A minibinder for a limonene-1,2-epoxide hydrolase domain-containing protein

The target was a limonene-1,2-epoxide hydrolase domain-containing protein from Actinomycetes, or possibly one domain of it, with this sequence: MPSTDGEHIVHDFLTRMGPTPADVRRTMDAFLTDDCVWQNPGSPVCRGKQEIFALLPPGFARLELRFRHMATAGEAVLAERIESMYLADGTPIALNLKVMAAFELRNGRISAWRDYYDPTRLISESPDW

The starting design was an 85-residue minibinder: MKKTDDEIVDDIIEALDDAFENGKFNEKVRAYAGAVSLAMILPKQPPKNIEKLIKSSAKRLKEEGYPDISAELLIKVYEKYKKLR

Co-folded model of the target and the binder:
């Protein structure tokens, strides 16, 4: 059964992700299972919150995450988003990174999180869509 | 005995290899996690703001209690790492 609860959880997760690093960590702590597996292109698989928190980029001051589209496919929630990151003085370090993601949930929390994006554009400036 | 800057750079490069090439989250990766996380986001072609990002990252790493990893040391890691990847 597709879960509209799952879509609400993922939407809430993505809309509360930021703007500060503290907000990001707080949201991840609230929404991820302790054993959540997080995968990014060209990066080590993070198994559990301790590894996830250890590999969060240390240099940004503000994350801007704009949610776009969402669909449920079987047990996975798929979501499209756009991300930008800025330093404390407002200097952009990433603009308009386009991300597709797949999420799987267990007991109302995200247990698998797979991001898909061009890793060569992670620290770059792209046009707004 | 205190490690030299070059020895610390080599330790961080080994941690990057362990994390990215071998998928290992071992003690060295955990010890240098901040430097490893910075390398996850660095492209082969540096963006215009790379120096500001490295300085901001070094400041944040110090605030979070990581080993004394300076911006200068991170620049050395970045320059060496991009030649290897």
């Amino acid at each position: 059964m597709p879960s509209t609860d799952g879509e609400h959880i993922v939407h809430d997760f993505l809309t509360r992700m930021g703007p500060t690093p503290a907000d990001v960590r707080r949201t991840m702590d609230a929404f991820l299972t302790d054993d959540c597996v997080w995968q990014n292109p060209g990066s080590p698989v993070c198994r559990g919150k301790q590894e996830i928190f250890a590999l969060l980029p240390p240099g940004f001051a503000r994350l801007e995450l704009r949610f776009r589209h969402m669909a449920t496919a079987g047990e996975a929630v798929l979501a499209e988003r756009i991300e930008s990151m800025y330093l404390a003085d407002g200097t952009p370090i990433a603009l308009n990174l386009k991300v597709m993601a797949a999420f799987e949930l267990r007991n109302g929390r995200i247990s698998a999180w797979r991001d898909y994006y061009d890793p060569t554009r992670l620290i770059s400036e792209s046009p707004d869509w | 005995m205190k490690k030299t800057d070059d020895e610390i750079v080599d330790d961080i490069i080994e941690a990057l290899d362990d994390a990215f090439e071998n998928g290992k989250f071992n003690e060295k990766v955990r010890a240098y996690a901040g430097a490893v996380s910075l390398a996850m986001i660095l492209p082969k072609q540096p963006p215009k703001n790379i120096e500001k990002l490295i300085k901001s990252s070094a400041k944040r790493l110090k605030e979070e209690g990581y080993p004394d990893i300076s911006a200068e040391l991170l620049i050395k890691v970045y320059e060496k790492y991009k030649k290897l990847r």

The site on the target consisted mostly of proline-rich loops, including G42 to C46, L56 to G59, L87 to I93 and P119 to I123, together with a helical patch at E51, A54 and L55. All structures and binding changes described here were computed, not measured.

Initially, the binder's first helix rested on target S43 and P44, its second lay across target A54 to P57, and its third reached target P58, G59 and the loop around D89.

Step 1 introduced S37K/K52E/S57M/L61V, which sharply lowered predicted affinity and left no reliable bound pose. Binder S37 had hydrogen-bonded to the backbone of target L56, and binder S57 and L61 had touched target P58. Binder K52 had formed a salt bridge with target D89, so reversing its charge was one plausible cause.

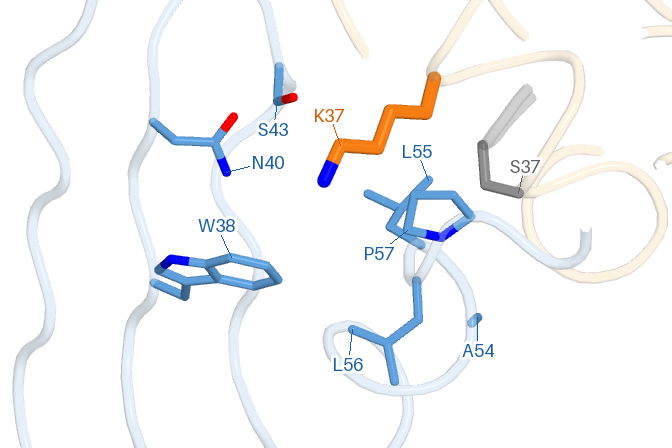
S37K near target L55, L56 and P57, with the old side chain gray, the new one orange and target residues blue. Here and below, any dashes link polar atoms that lie close in one sampled model; some don't hold up in repeat predictions, and the text doesn't count them.

In step 2, there was reason to expect that N26T/K44Y/N49Y/S57A made binding much stronger. Binder K44 had lacked a steady partner, whereas Y44 lay against target P119 and T120. Binder Y49 replaced a backbone hydrogen bond to target P92 with packing against it, and retained target T91. Aromatic rings often stack well on proline, which may have helped, though neither tyrosine was introduced alone. Binder A57 stayed on target P58, and position 26 remained without lasting contact. All four substitutions were carried forward.

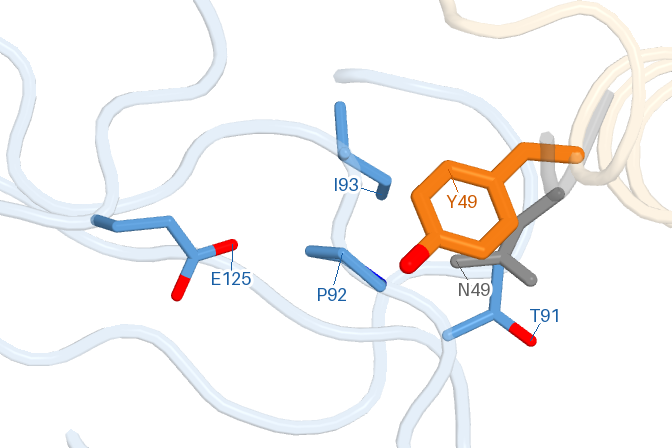
N49Y beside target T91, P92 and I93.

Step 3 swapped in Y44M, leaving a binder predicted to be weaker than the best design so far. Methionine kept target P119 but exchanged target T120 for L122. A flat ring seemed to suit this loop better than a flexible chain, and tyrosine stayed.

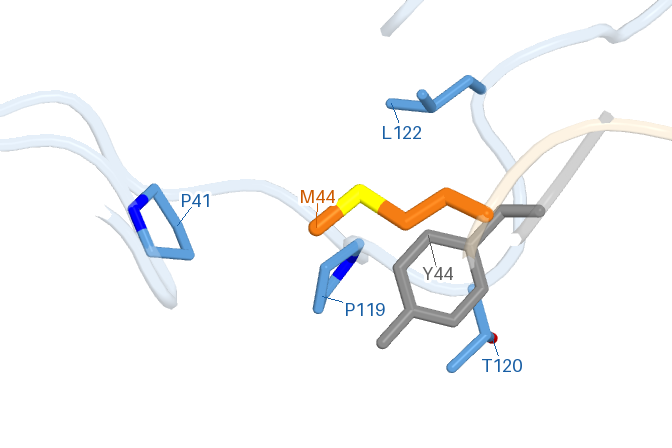
Y44M beside target P119, T120 and L122.

Given A19T/F20L/K52Q in step 4, modelled binding dropped steeply, and the binder could not be placed with confidence. Binder A19 and F20 had covered target P44, while binder K52 had paired with target D89. Disturbed packing, the lost charge or both could have been responsible.

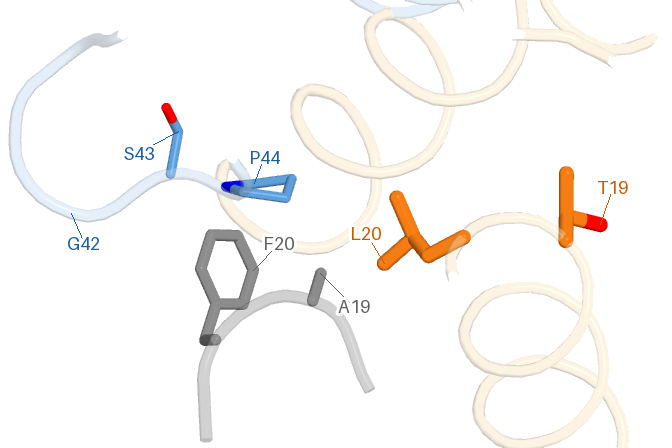
F20L and A19T, laid onto the earlier pose, near target G42, S43 and P44.

Step 5 made the single substitution L53D, which greatly lowered computed affinity. Binder L53 had rested against target L87, and the variant had no dependable pose. The likely cost was putting a carboxylate, which prefers water, against a nonpolar patch.

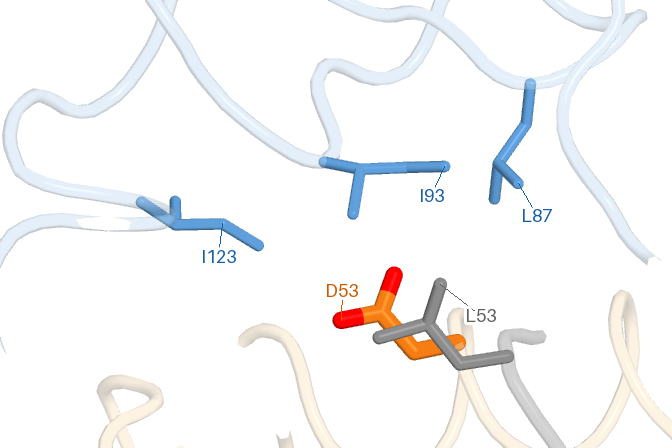
L53D near target L87, I93 and I123.

In step 6, K52F was expected to make binding far weaker. Phenylalanine could not reproduce the lysine's salt bridge to target D89, and no convincing pose emerged. This isolated change suggested that position 52 needed its charge, although the ring's bulk may also have mattered.

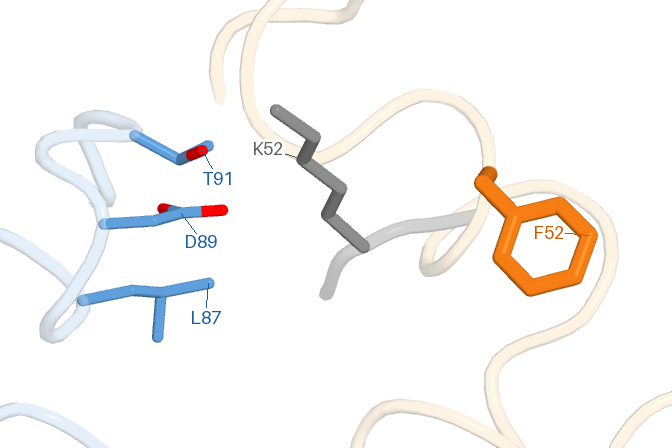
K52F, laid onto the earlier pose, near target L87, D89 and T91.

Swapping in Y44S/Y49G/K52E/R60E at step 7 left a much weaker predicted binder, with its placement unresolved. Both tyrosine rings were removed, and an acid again replaced the partner of target D89. Also gone was binder R60, which had hydrogen-bonded to the backbone of target A54 and L56. These effects could not be separated.

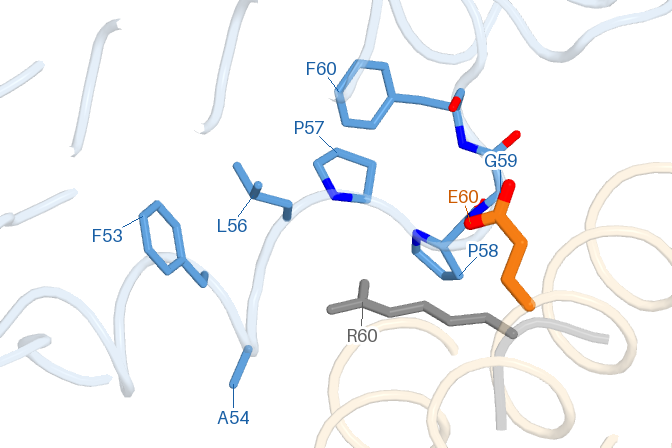
R60E, laid onto the earlier pose, near target A54, L56 and P58.

With L73V in step 8, predicted binding rose. Neither side chain, in the binder's fourth helix, made sustained contact with the target. Elsewhere, binder L61 regained target P58, and binder R60 met target G59 while losing its hydrogen bond to target L56. The contacts offered no direct explanation, though altered packing within the binder was possible. V73 was kept.

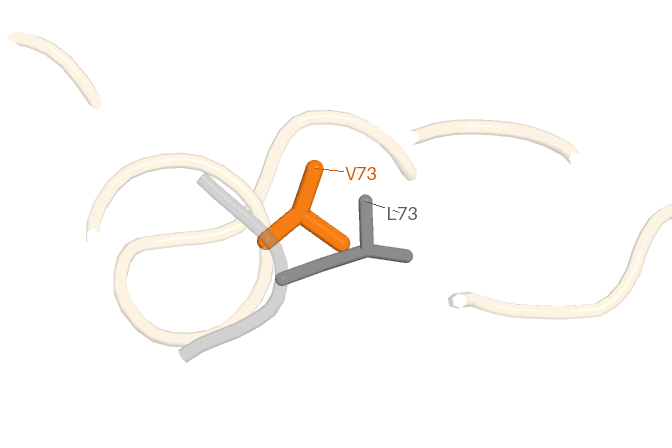
L73V, with no target residue close enough to be drawn.

Step 9 brought F25Y/G34H/Y49H, which lowered modelled affinity by a wide margin. Binder Y25 and H34 added hydrogen bonds to the backbone of target E51 and A54, respectively, and binder H49 kept the tyrosine's partners. However, binder F20, V36 and I41 lost their respective contacts with target P44, L55 and P57. The new bonds apparently failed to compensate for the rearranged nonpolar packing.

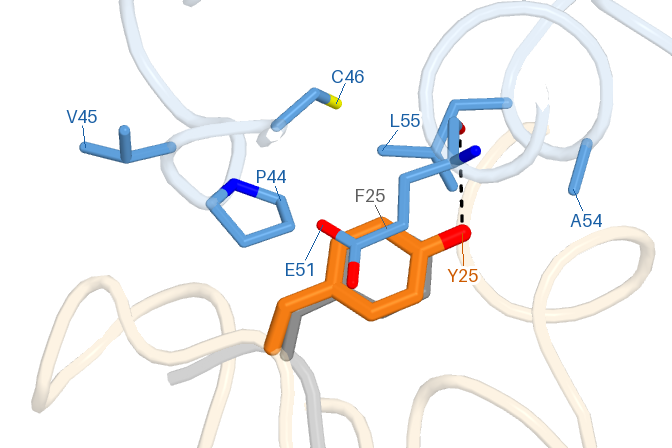
F25Y among target P44, C46, E51 and L55.

There was reason to expect much weaker binding from G23V/K24L/R30N/Y44H in step 10. The salt bridge from binder R30 to target E51 disappeared, as did the faint contacts of binder loop positions 23 and 24. Binder H44 only grazed target I123, where tyrosine had covered target P119, T120 and L122. The pose shifted, perhaps because separate anchors were released together.

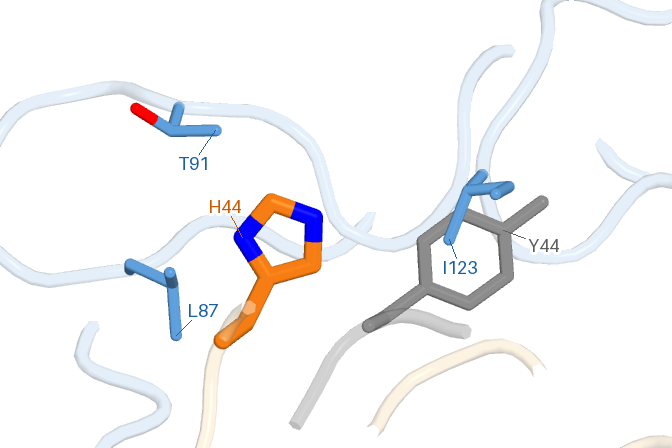
Y44H near target L87, T91 and I123, with the old binder laid onto the new pose.

Step 11 swapped in F25L/I41E/Y44F/A57L and left a binder computed to be far weaker, with no trustworthy pose. Binder F25 had nestled among target P44, C46, E51 and L55, and binder I41 against target P57 and I93. Losing that ring or charging position 41 could have hurt, as could crowding target P58 with binder L57.

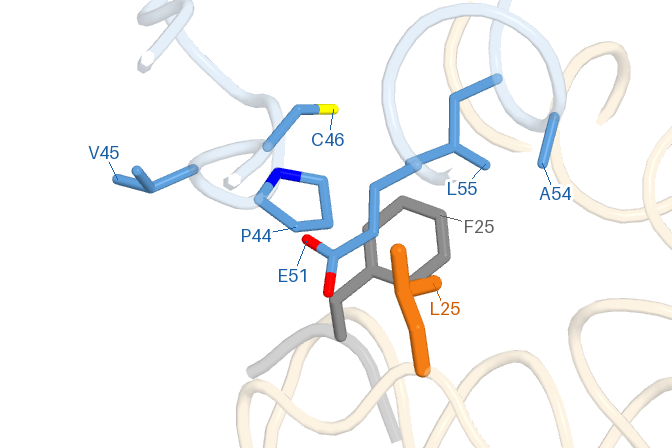
F25L among target P44, C46, E51 and L55.

Given F25L/R30F/K52F/S56A in step 12, predicted binding fell heavily, and the binder's position was uncertain. The binder lost its partners for target E51 and D89, along with the ring at position 25. K52F had been very damaging alone, so little could be inferred about the others.

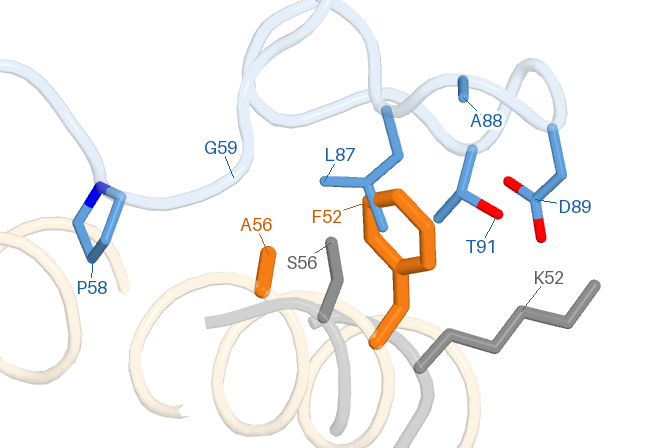
K52F and S56A, laid onto the earlier pose, near target L87, D89 and T91.

In step 13, L53F alone greatly reduced predicted affinity. The ring touched target L87 and I93 just as leucine had, and binder K52 even gained a hydrogen bond to target T91. The contacts did not explain the loss; a poorer fit of the larger, rigid side chain was one possibility.

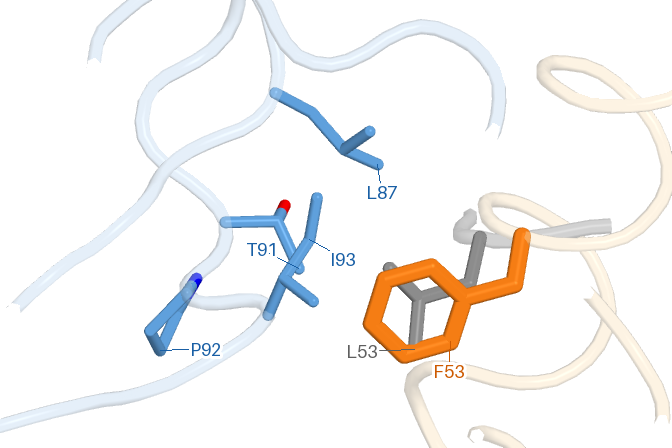
L53F beside target L87 and I93.

In step 14, R30M/S37N/Q45R/R60M was expected to weaken binding greatly. Binder M30 touched target Q50 and A54 but gave up the salt bridge to target E51. The other substituted positions kept their partners, yet binder I41 left target P57 and I93, and binder F25 left target C46. Either the lost charge pair or this loosening might have accounted for the result.

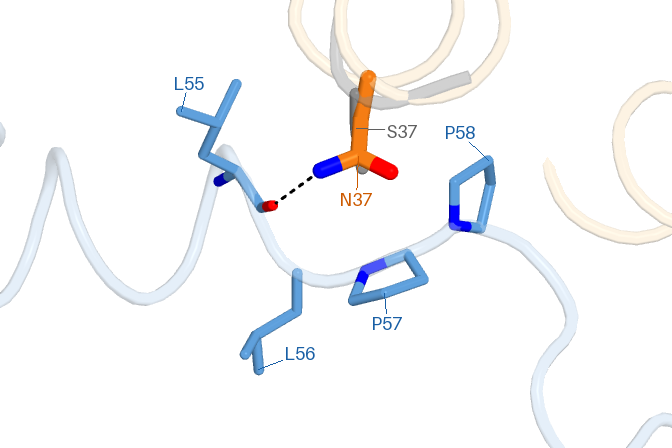
S37N beside target L55, P57 and P58.

Swapping in G34T/Y44F/L53F at step 15 left a much weaker modelled binder. Binder T34 reached target P58, but binder F44 lacked the tyrosine's contact with target L122, and binder S37 lost its hydrogen bond to the backbone of target L55. L53F could have sufficed for the decline, so the value of the Y44 hydroxyl remained open.

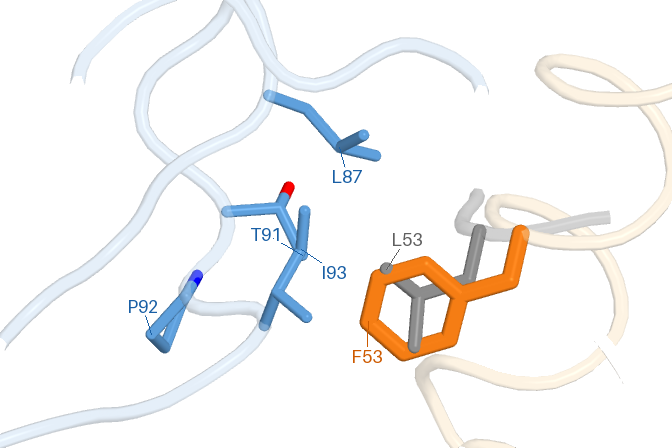
L53F near target L87, T91 and I93.

With P46K/K52Q/E64R in step 16, computed binding dropped sharply. Binder K46 exchanged packing against target I123 for a salt bridge with target E125, and binder R64 merely brushed target P58. Binder Q52 retained only glancing contact around target D89. A new charge pair elsewhere seemed unable to offset these losses.

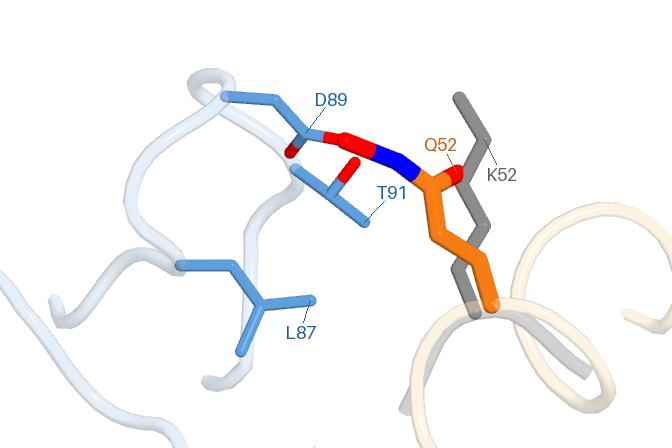
K52Q near target L87, D89 and T91.

Step 17 introduced K24E/S56A/R60S, which raised predicted affinity. Binder A56 stayed against target L87, plausibly a better partner for a methyl group than for a hydroxyl. Binder S60 hydrogen-bonded to the backbone of target G59, replacing arginine's packing against target P58 and G59. Binder E24 had no persistent contact, and binder L61 lost target P58. No substitution could be credited individually, and all three were kept.

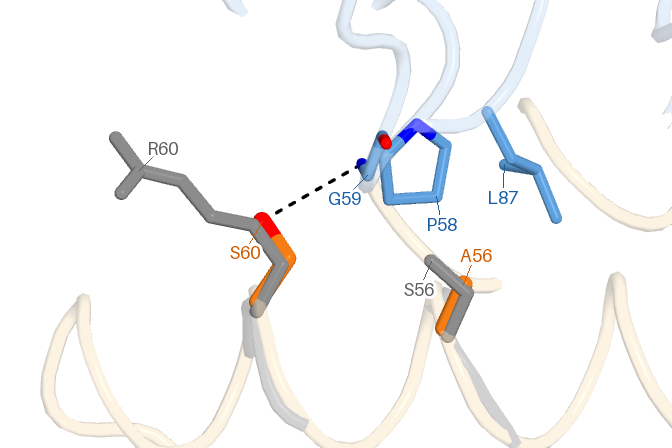
R60S and S56A near target P58, G59 and L87.

The best design overall carried K24E/N26T/K44Y/N49Y/S56A/S57A/R60S/L73V and was predicted to bind far better than the start, with a confidently modelled interface: MKKTDDEIVDDIIEALDDAFENGEFTEKVRAYAGAVSLAMILPYQPPKYIEKLIKAAAKSLKEEGYPDISAEVLIKVYEKYKKLR

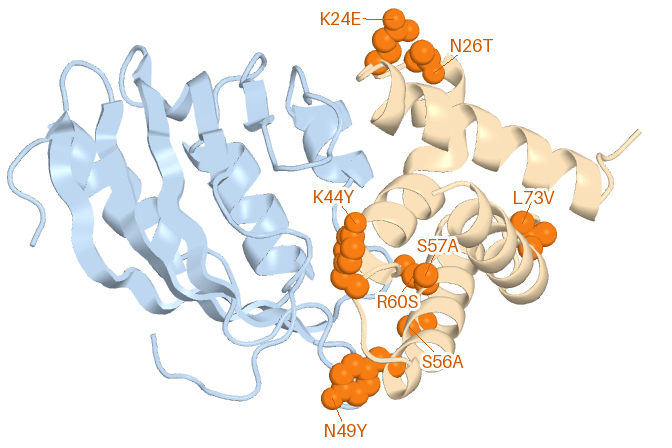
The final complex, with the target pale blue, the binder pale orange and side chains that differ from the start as orange spheres.

The predictions favored nonpolar coverage of the target's loops, supported by well-placed charges. Single substitutions gave the clearest evidence: tyrosine over methionine at binder position 44, against target P119 and T120; lysine at binder position 52, opposite target D89; and leucine at binder position 53, against target L87 and I93.

With less certainty, they favored binder rings at F20 and F25 around target P44 and at Y49 on target P92, binder R30 opposite target E51, and aliphatic binder I41 against target P57 and I93. Small binder residues completed the interface, with A56 and A57 packing against the target and S37 and S60 hydrogen-bonding to its backbone. The predictions argued against removing the positive charge at binder position 52, putting an acid or a ring at position 53, and adding polar contacts at the expense of existing packing.